# Fitting a minibinder to an acetyltransferase surface

How does a protein grip a surface with so few large side chains to hold? This site, on a GNAT acetyltransferase domain from the Terrabacteria group, is rich in glycine and alanine. Its backbone lies exposed among a few hydrophobic and charged groups, so a binder must satisfy both shape and polarity. All structures and binding effects here are computed, plausible estimates that nobody has measured.

The target sequence: MDYQEFGPERALEAIEIYGRNGWQDYLSQRDLIGRALDASLYTLGAFDGGRLAGFVRCVGDGTFVVLVQDLIVDPSYWRQGIGGTLLAHASQRFSQVPHFLLLTDEADGRANAFYQAMGMVTNDHGWDVAAYFRPRGRLLGA

The starting binder: DDIIREFFRVFMNKEELKESIKYLIEFYESEGEEEKVEELEELLEEAENADPEDEEKILELALKFWELLMDFHP

Backbone model:
Amino acid sequence: MDYQEFGPERALEAIEIYGRNGWQDYLSQRDLIGRALDASLYTLGAFDGGRLAGFVRCVGDGTFVVLVQDLIVDPSYWRQGIGGTLLAHASQRFSQVPHFLLLTDEADGRANAFYQAMGMVTNDHGWDVAAYFRPRGRLLGA
Amino acid sequence: DDIIREFFRVFMNKEELKESIKYLIEFYESEGEEEKVEELEELLEEAENADPEDEEKILELALKFWELLMDFHP
């Protein structure tokens, strides 16, 4: 598996992976995905002989804040450590950034166990902050 | 060294490794996966007995944990 950064030139492959994972909110906005990739701070793909198997997409300033917006693996490549390897790459790349965070569905027991097993914590572990959202809907991609 | 080894060297000391193992035990207990719980409980005991300054031993245990974690996530 080769890990390489990519951009909007692979938007169609990213769209396919969103679709195979059932991330319908991204598919309903498919014409904006190329723009999102172009504006992202860091998008690392896992490639199997040139085929995109999964990716991590980070946004932010790369100095004080990084949000992992997407961590997604094609279902045909699950259980091969690709998701953890992508997150490890992002974690190392931004190891000096004080706010390195993501949002995931609270009800997703596997995702929450995974992120905690990777050493991340929820906001009830001594983080004295609140998160505020405009009530417009959610895009949870991690 | 690969990215996973470097990740664990940077992000996982003995106490963090123990906490990570406990989270996975709790998840598998809730799922009724008794064999996976037993594997992880053995690994937790090895981590509890490890010298916190023995970084190579802690890394060895973290890589064993990673093998179990690979089967866990997408």

Residues numbered up to 74 in the discussion belong to the binder, and higher numbers to the target. Each candidate is compared with the parent sequence, the best design so far, and its mutations are kept only if it improves on that parent.

## Aromatic side chains of the binder's helices

What happens when p.Phe7Glu, p.Phe27Ile and p.Trp66His alter three helices at once?

Result: The candidate underperforms in silico. In the parent, Phe7 covers target Ala88, Ser91 and Met118, Phe27 covers Gly109, Arg110 and Ala113, and Trp66 lies over Gly81 and Gly84. The mutant cannot be placed reliably, and no single mutation can be blamed.

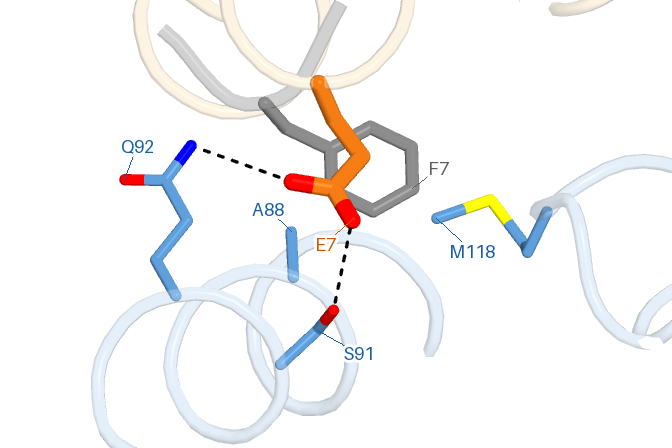
p.Phe7Glu near target Ala88, Ser91 and Met118, with the old side chain gray, the new one orange and target residues blue. Each close-up shows one of several predicted models, with close polar atoms joined by dashes; the description keeps to bonds found in a majority of the models.

How does p.Phe7Leu fare alone, in the first helix?

Result: It is expected to reduce affinity. Again no dependable binding geometry emerges. Leucine is hydrophobic too, so the patch around target Ala88 and Met118 probably needs the breadth of a ring.

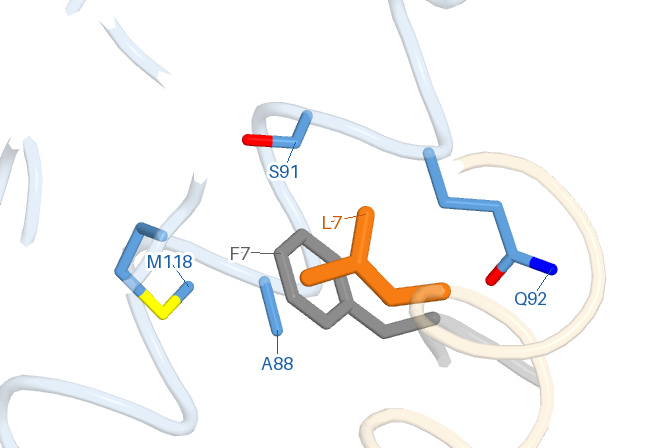
p.Phe7Leu beside target Ala88, Ser91 and Met118.

What about p.Tyr23Leu, in the second helix?

Result: Predicted binding is about the same. Tyrosine touches target Gln116 and hydrogen-bonds to His125. Leucine gives up that bond, keeps Gln116 and reaches Ala113, which may be an even trade.

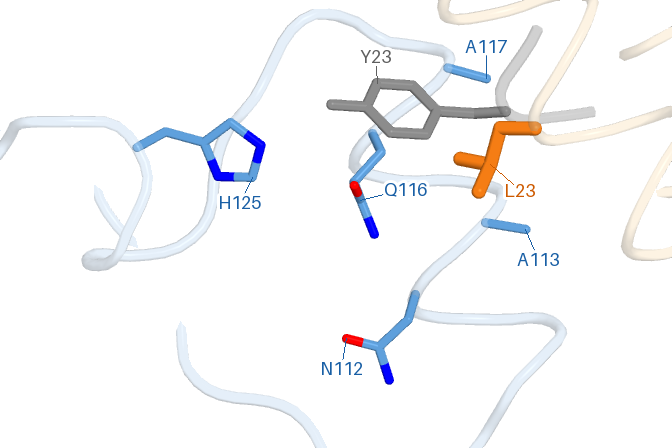
p.Tyr23Leu with target Ala113, Gln116 and His125.

And p.Tyr23Trp, paired with p.Phe11Met in the first helix?

Result: The pair performs much like the parent in silico. Trp23 stays against target Gln116 without bonding to His125. Met11 leaves Ser91 and only grazes Met118, while the binder's Asp71 gains a backbone hydrogen bond to Arg79. The His125 bond again looks dispensable.

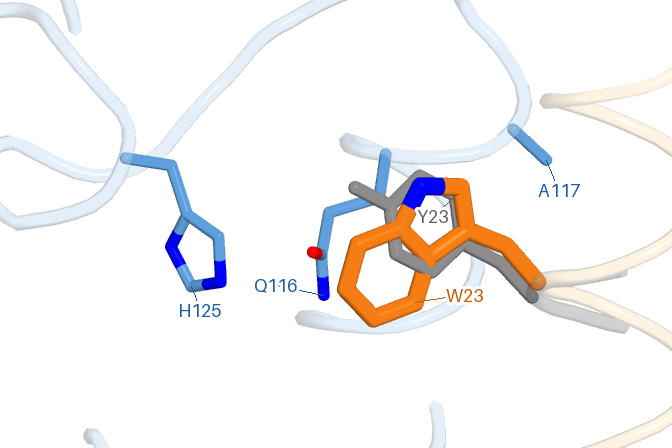
p.Tyr23Trp with target Gln116, Ala117 and His125.

## Around target Ala117 and Met118

What does p.Ser20Ala do in the second helix?

Result: It is predicted to boost binding, and Ala20 enters the parent sequence. Serine hydrogen-bonds to the backbone of target Ala117, whereas alanine simply rests against that residue. Leu69 also loses Phe114, and His73 loses Gly83, so the contacts alone do not explain the gain. Alanine may stabilize the helix and spare the cost of stripping water from a hydroxyl.

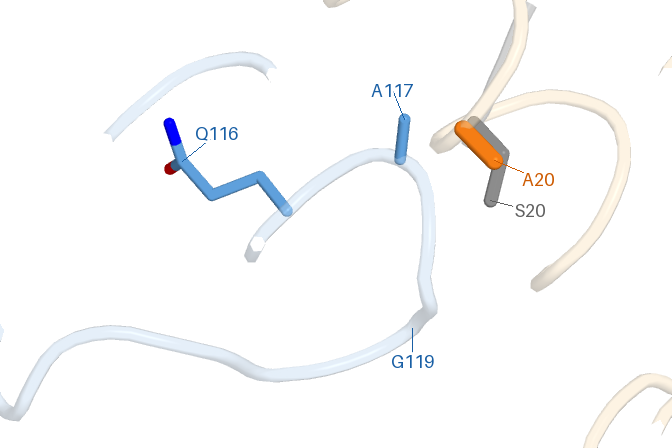
p.Ser20Ala beside target Gln116, Ala117 and Gly119.

How does the first helix respond to p.Phe7Met?

Result: Affinity is expected to fall sharply. Methionine keeps target Ala88 and Met118 but misses Ser91. Nearby, Phe11 also loses Ser91 and the binder's Met12 loses Met118, although Leu69 regains Phe114. The rigid ring may help seat its neighbors.

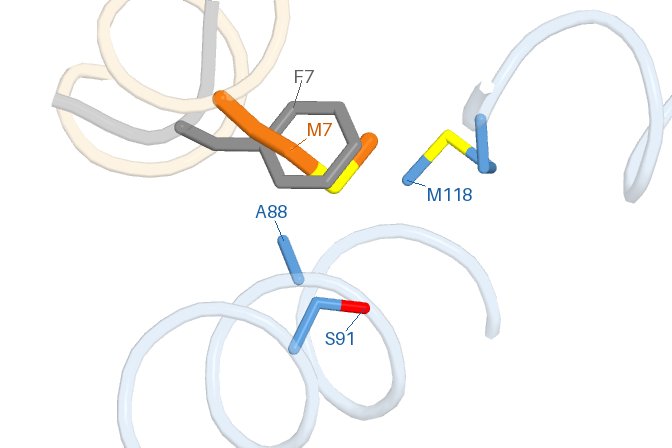
p.Phe7Met with target Ala88, Ser91 and Met118.

What of the opposite exchange, p.Met12Phe, in the loop after that helix?

Result: This candidate outperforms the parent in silico and replaces it. Methionine touches only target Met118, while phenylalanine extends across Gly119 as well. A flat ring can lie close to a glycine, which plausibly outweighs the loss of a hydrogen bond between Tyr23 and Gln116.

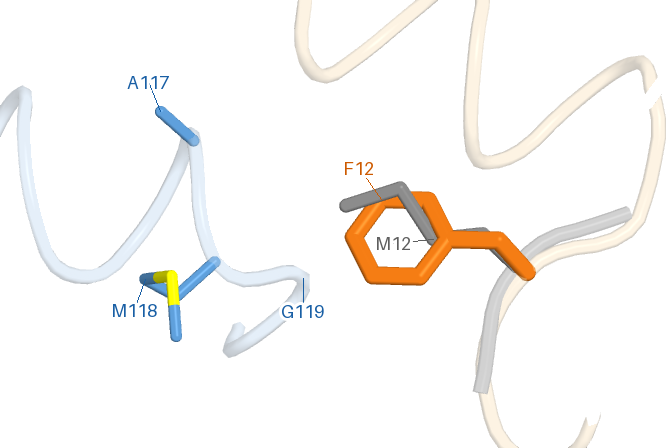
p.Met12Phe near target Ala117, Met118 and Gly119.

What follows from combining p.Phe11Met with p.Phe27Ile?

Result: Together they are predicted to diminish binding. Position 11 trades target Ser91 and Ser95 for Gly119, and Ile27 keeps Gly109 and Ala113 but loses Arg110. Tyr23 gains contact with Ala113 and a bond to Gln116. Since Met11 appeared in a neutral pair earlier, suspicion falls on Ile27, though it is not isolated.

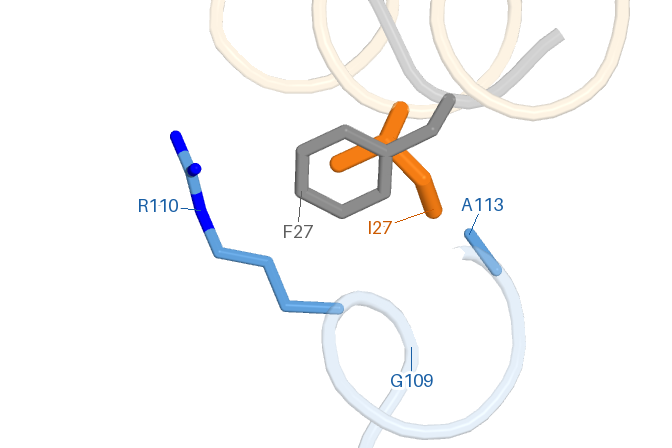
p.Phe27Ile facing target Gly109, Arg110 and Ala113.

How do p.Glu6Ala and p.Phe7Gln, neighbors in the first helix, behave?

Result: They underperform by a wide margin in silico. The parent's Glu6 leans on target Gln92 and Phe7 fills the adjacent patch, but the mutant has no trustworthy placement. A polar amide probably suits that patch poorly, although Ala6 may contribute.

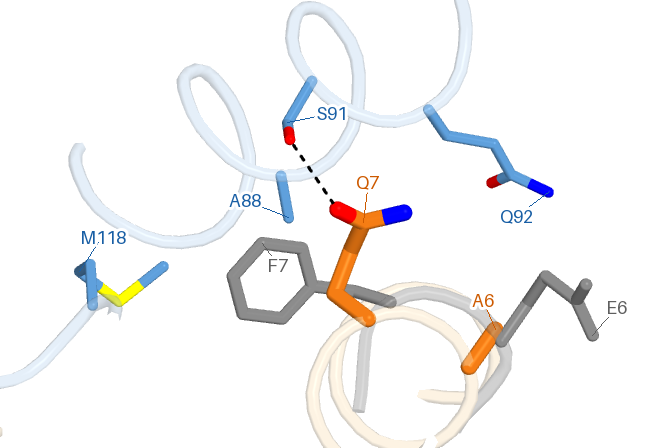
p.Phe7Gln and p.Glu6Ala near target Ala88, Ser91, Gln92 and Met118.

## The second helix and the binder's tail

What if p.Phe27Leu comes with p.Met70Phe and p.Asp71Asn in the fourth helix?

Result: The set is expected to reduce affinity greatly. Leu27 retains only target Ala113. Phe70 spreads over Arg79, Gln80 and Gly81 but lacks the backbone hydrogen bond that Met70 makes with Gly81. Asn71, like aspartate, hardly reaches Arg79. Either the loss at 27 or that at 70 could matter.

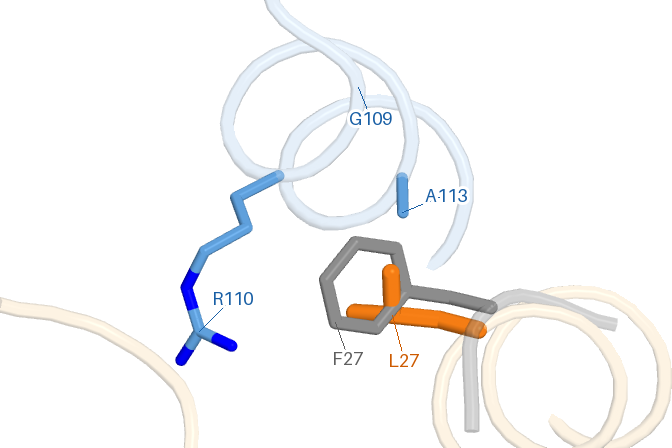
p.Phe27Leu facing target Gly109, Arg110 and Ala113.

Where do p.Phe12Asn, p.Asp71Leu and the C-terminal p.Pro74Met lead?

Result: Predicted binding drops steeply. The binder shifts, and Met74 leaves target Trp78 for Gly83, Phe114 and a backbone bond with Arg79, which Leu71 only brushes. His73 gains hydrogen bonding to Arg110. However, Asn12 loses its hold on Met118 and Gly119, and Phe11 leaves Ser91 and Ser95. The gains at the tail apparently cannot offset these losses.

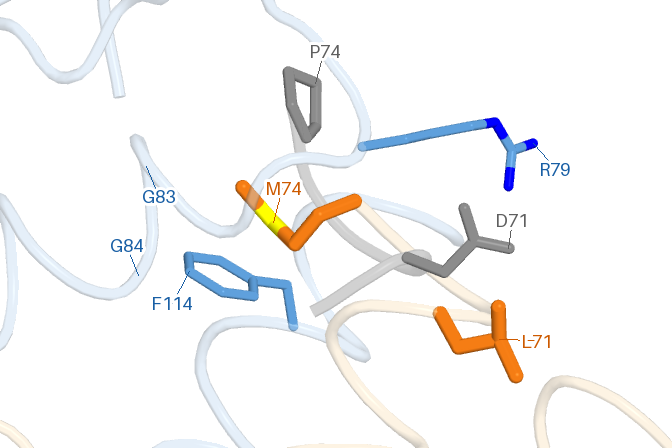
p.Pro74Met and p.Asp71Leu near target Arg79, Gly83 and Phe114, with the old binder laid onto the new pose.

What comes of p.Ile4Thr and p.Glu6Leu together with p.Ala20Ile?

Result: The candidate badly underperforms in silico. The parent's Ile4, Glu6 and Ala20 meet target Thr85, Gln92 and Ala117 respectively, and the mutant finds no convincing arrangement. Isoleucine may crowd Ala117, but the other mutations cloud that inference.

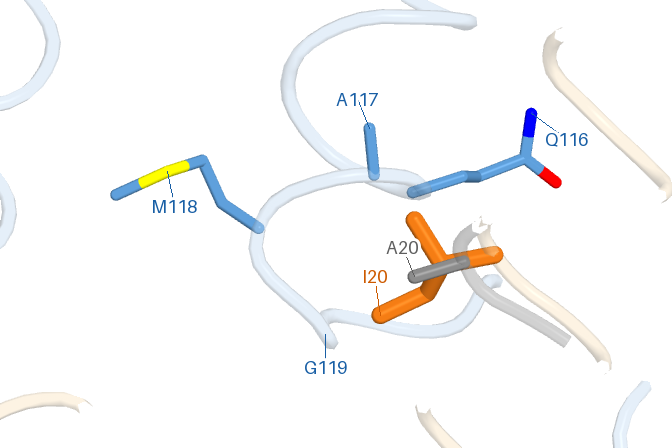
p.Ala20Ile near target Gln116, Ala117 and Met118, with the variant laid onto the earlier design's pose.

And p.Ala20Val with p.Pro74Asp?

Result: This pair is predicted to diminish binding. Val20 still touches target Ala117, and Asp74 exchanges Trp78 for a salt bridge with Arg79. Meanwhile Phe27 loses Gly109, and His73 moves from Phe114 to Trp78. An exposed salt bridge may be worth little, and branched valine may fit less well than alanine.

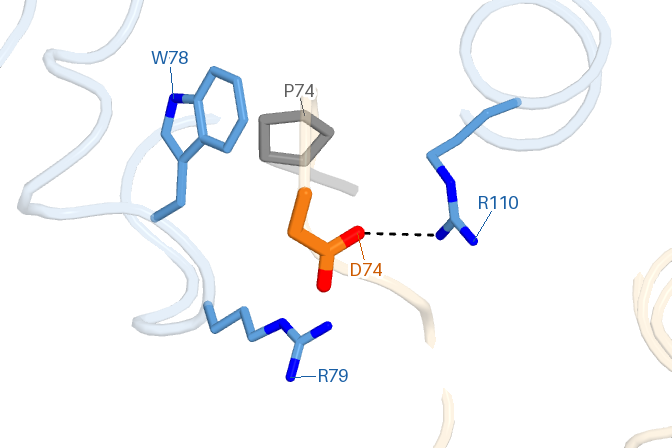
p.Pro74Asp with target Trp78, Arg79 and Arg110, with the old binder laid onto the new pose.

What is the effect of p.Phe27Val by itself?

Result: It is expected to reduce affinity. Valine reaches target Ala113 but neither Gly109 nor Arg110. His73 again swaps Phe114 for Trp78, and new hydrogen bonds from Tyr23 to Gln116 and Pro74 to Gly83 do not compensate. Every aliphatic replacement at 27 loses Arg110, suggesting that the ring's reach matters.

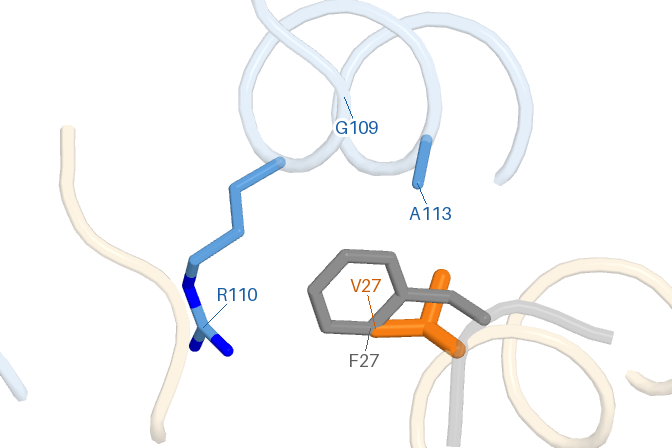
p.Phe27Val facing target Gly109, Arg110 and Ala113.

## The fourth helix and the chain ends

What happens with p.Phe72Val and p.His73Asp, where the fourth helix ends?

Result: They are expected to enhance affinity, and both join the parent sequence. Val72 keeps target Arg110 and Phe114, giving up Ala113 and a backbone bond to Arg110. Position 73 leaves Phe114 and hydrogen-bonds to the backbone of Arg79, Gly81, Ile82 and Gly84. A target helix begins here, and the free amide groups at a helix's start suit a carboxylate. That is a likely source of gain, though Asp73 is not tested alone.

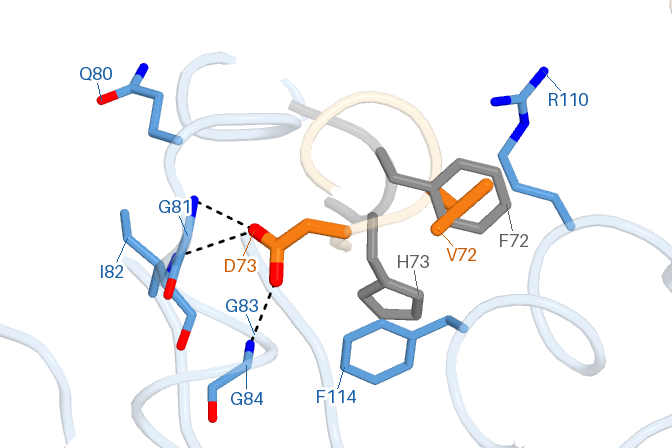
p.His73Asp and p.Phe72Val with target Gly81, Ile82, Gly84, Arg110 and Phe114.

How do p.Tyr28Phe, p.Leu69Val and p.Met70Lys fare together?

Result: They outperform the parent in silico and are all carried forward. Leu69 by now only skims target Ala117 and Met118, whereas Val69 sits against Phe114 and Ala117. Lys70 touches Gly81 as methionine does, and neither residue at 28 makes lasting target contact. Asp73 adds a bond to the Gly83 backbone and Glu19 one to His125, while Ile3 loses its bond to Gln92. The fourth helix may seat better, but the credit cannot be divided.

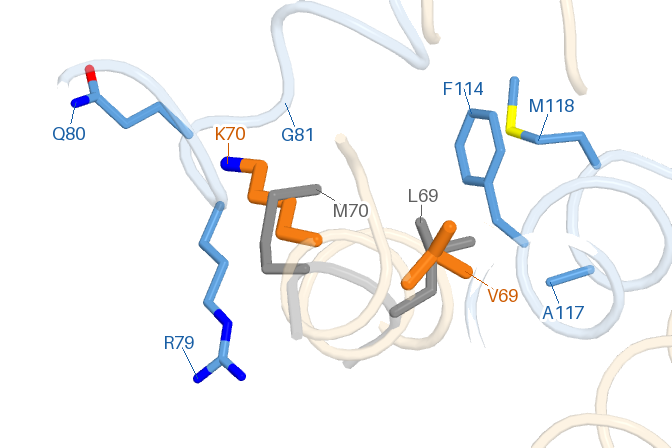
p.Met70Lys and p.Leu69Val near target Gly81, Phe114 and Ala117.

What does p.Asp1Ser do at the N-terminus?

Result: Expected affinity is essentially unchanged. Neither residue engages the target consistently, so the parent stands.

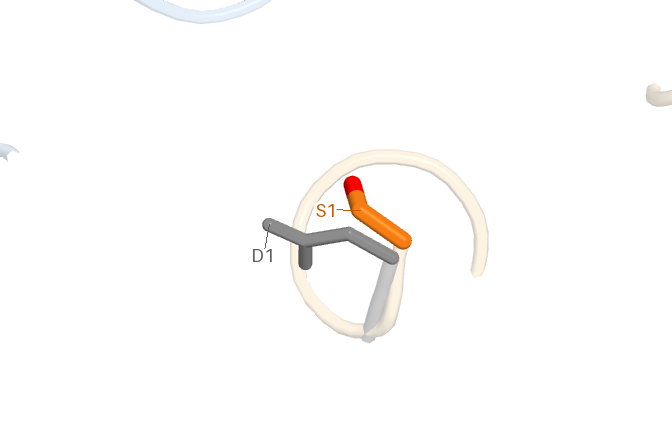
p.Asp1Ser, with no target residue close enough to be drawn.

And p.Val72Phe, which restores the starting residue?

Result: It is predicted to diminish binding severely. The ring keeps target Arg110 and Phe114 and regains Ala113, and Leu24 reaches Ala117. Yet Val69 loses Phe114, Ala20 loses Ala117, and Tyr23 loses its bond to His125. In this background, the larger side chain probably pushes its neighbors out of place.

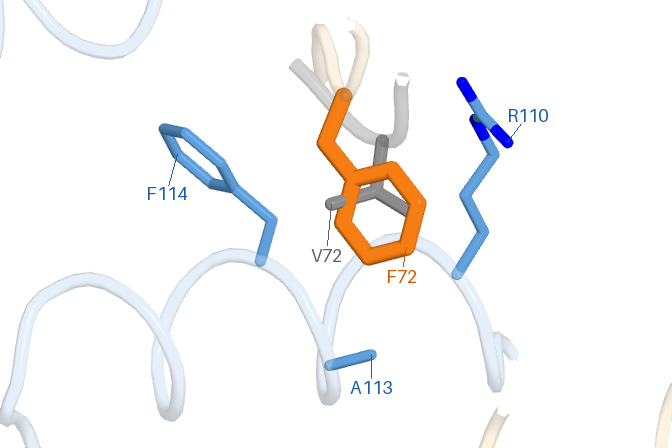
p.Val72Phe with target Arg110, Ala113 and Phe114.

## What the target wants from a binder

The best design carries p.Met12Phe, p.Ser20Ala, p.Tyr28Phe, p.Leu69Val, p.Met70Lys, p.Phe72Val and p.His73Asp. It far outperforms the starting binder in silico, with a confidently predicted interface.

Its sequence: DDIIREFFRVFFNKEELKEAIKYLIEFFESEGEEEKVEELEELLEEAENADPEDEEKILELALKFWELVKDVDP

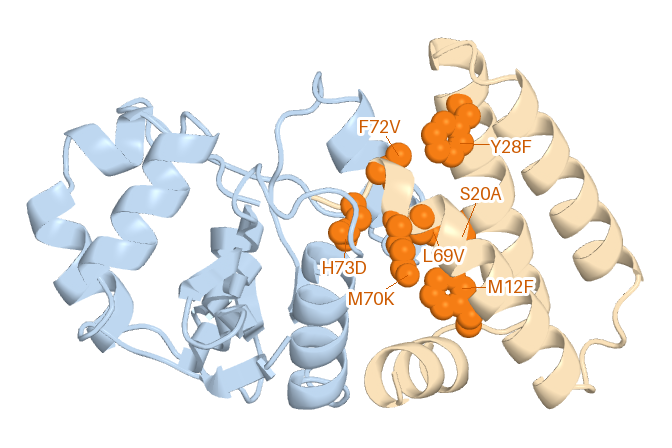
The final complex, with the target pale blue, the binder pale orange and side chains that differ from the start as orange spheres.

The predictions favor aromatic rings over the target's small residues: Phe7 on Ala88, Ser91 and Met118, Phe12 on Met118 and Gly119, and Phe27 on Gly109, Arg110 and Ala113. Ile3, Phe11, Phe65 and Trp66 extend this nonpolar face, though none is tested alone.

Close to target Phe114 and Ala117, they favor compact side chains: Ala20, Val72 and, less certainly, Val69. At the start of the glycine-rich target helix, they appear to favor a carboxylate, with Asp73 bonding to the backbone from Gly81 to Gly84. Positions 1 and 23 tolerate the changes tried.

The predictions argue against replacing the rings at 7 and 27, adding bulk at 72 and probably at 20, and accepting a new hydrogen bond or salt bridge at the cost of close nonpolar packing.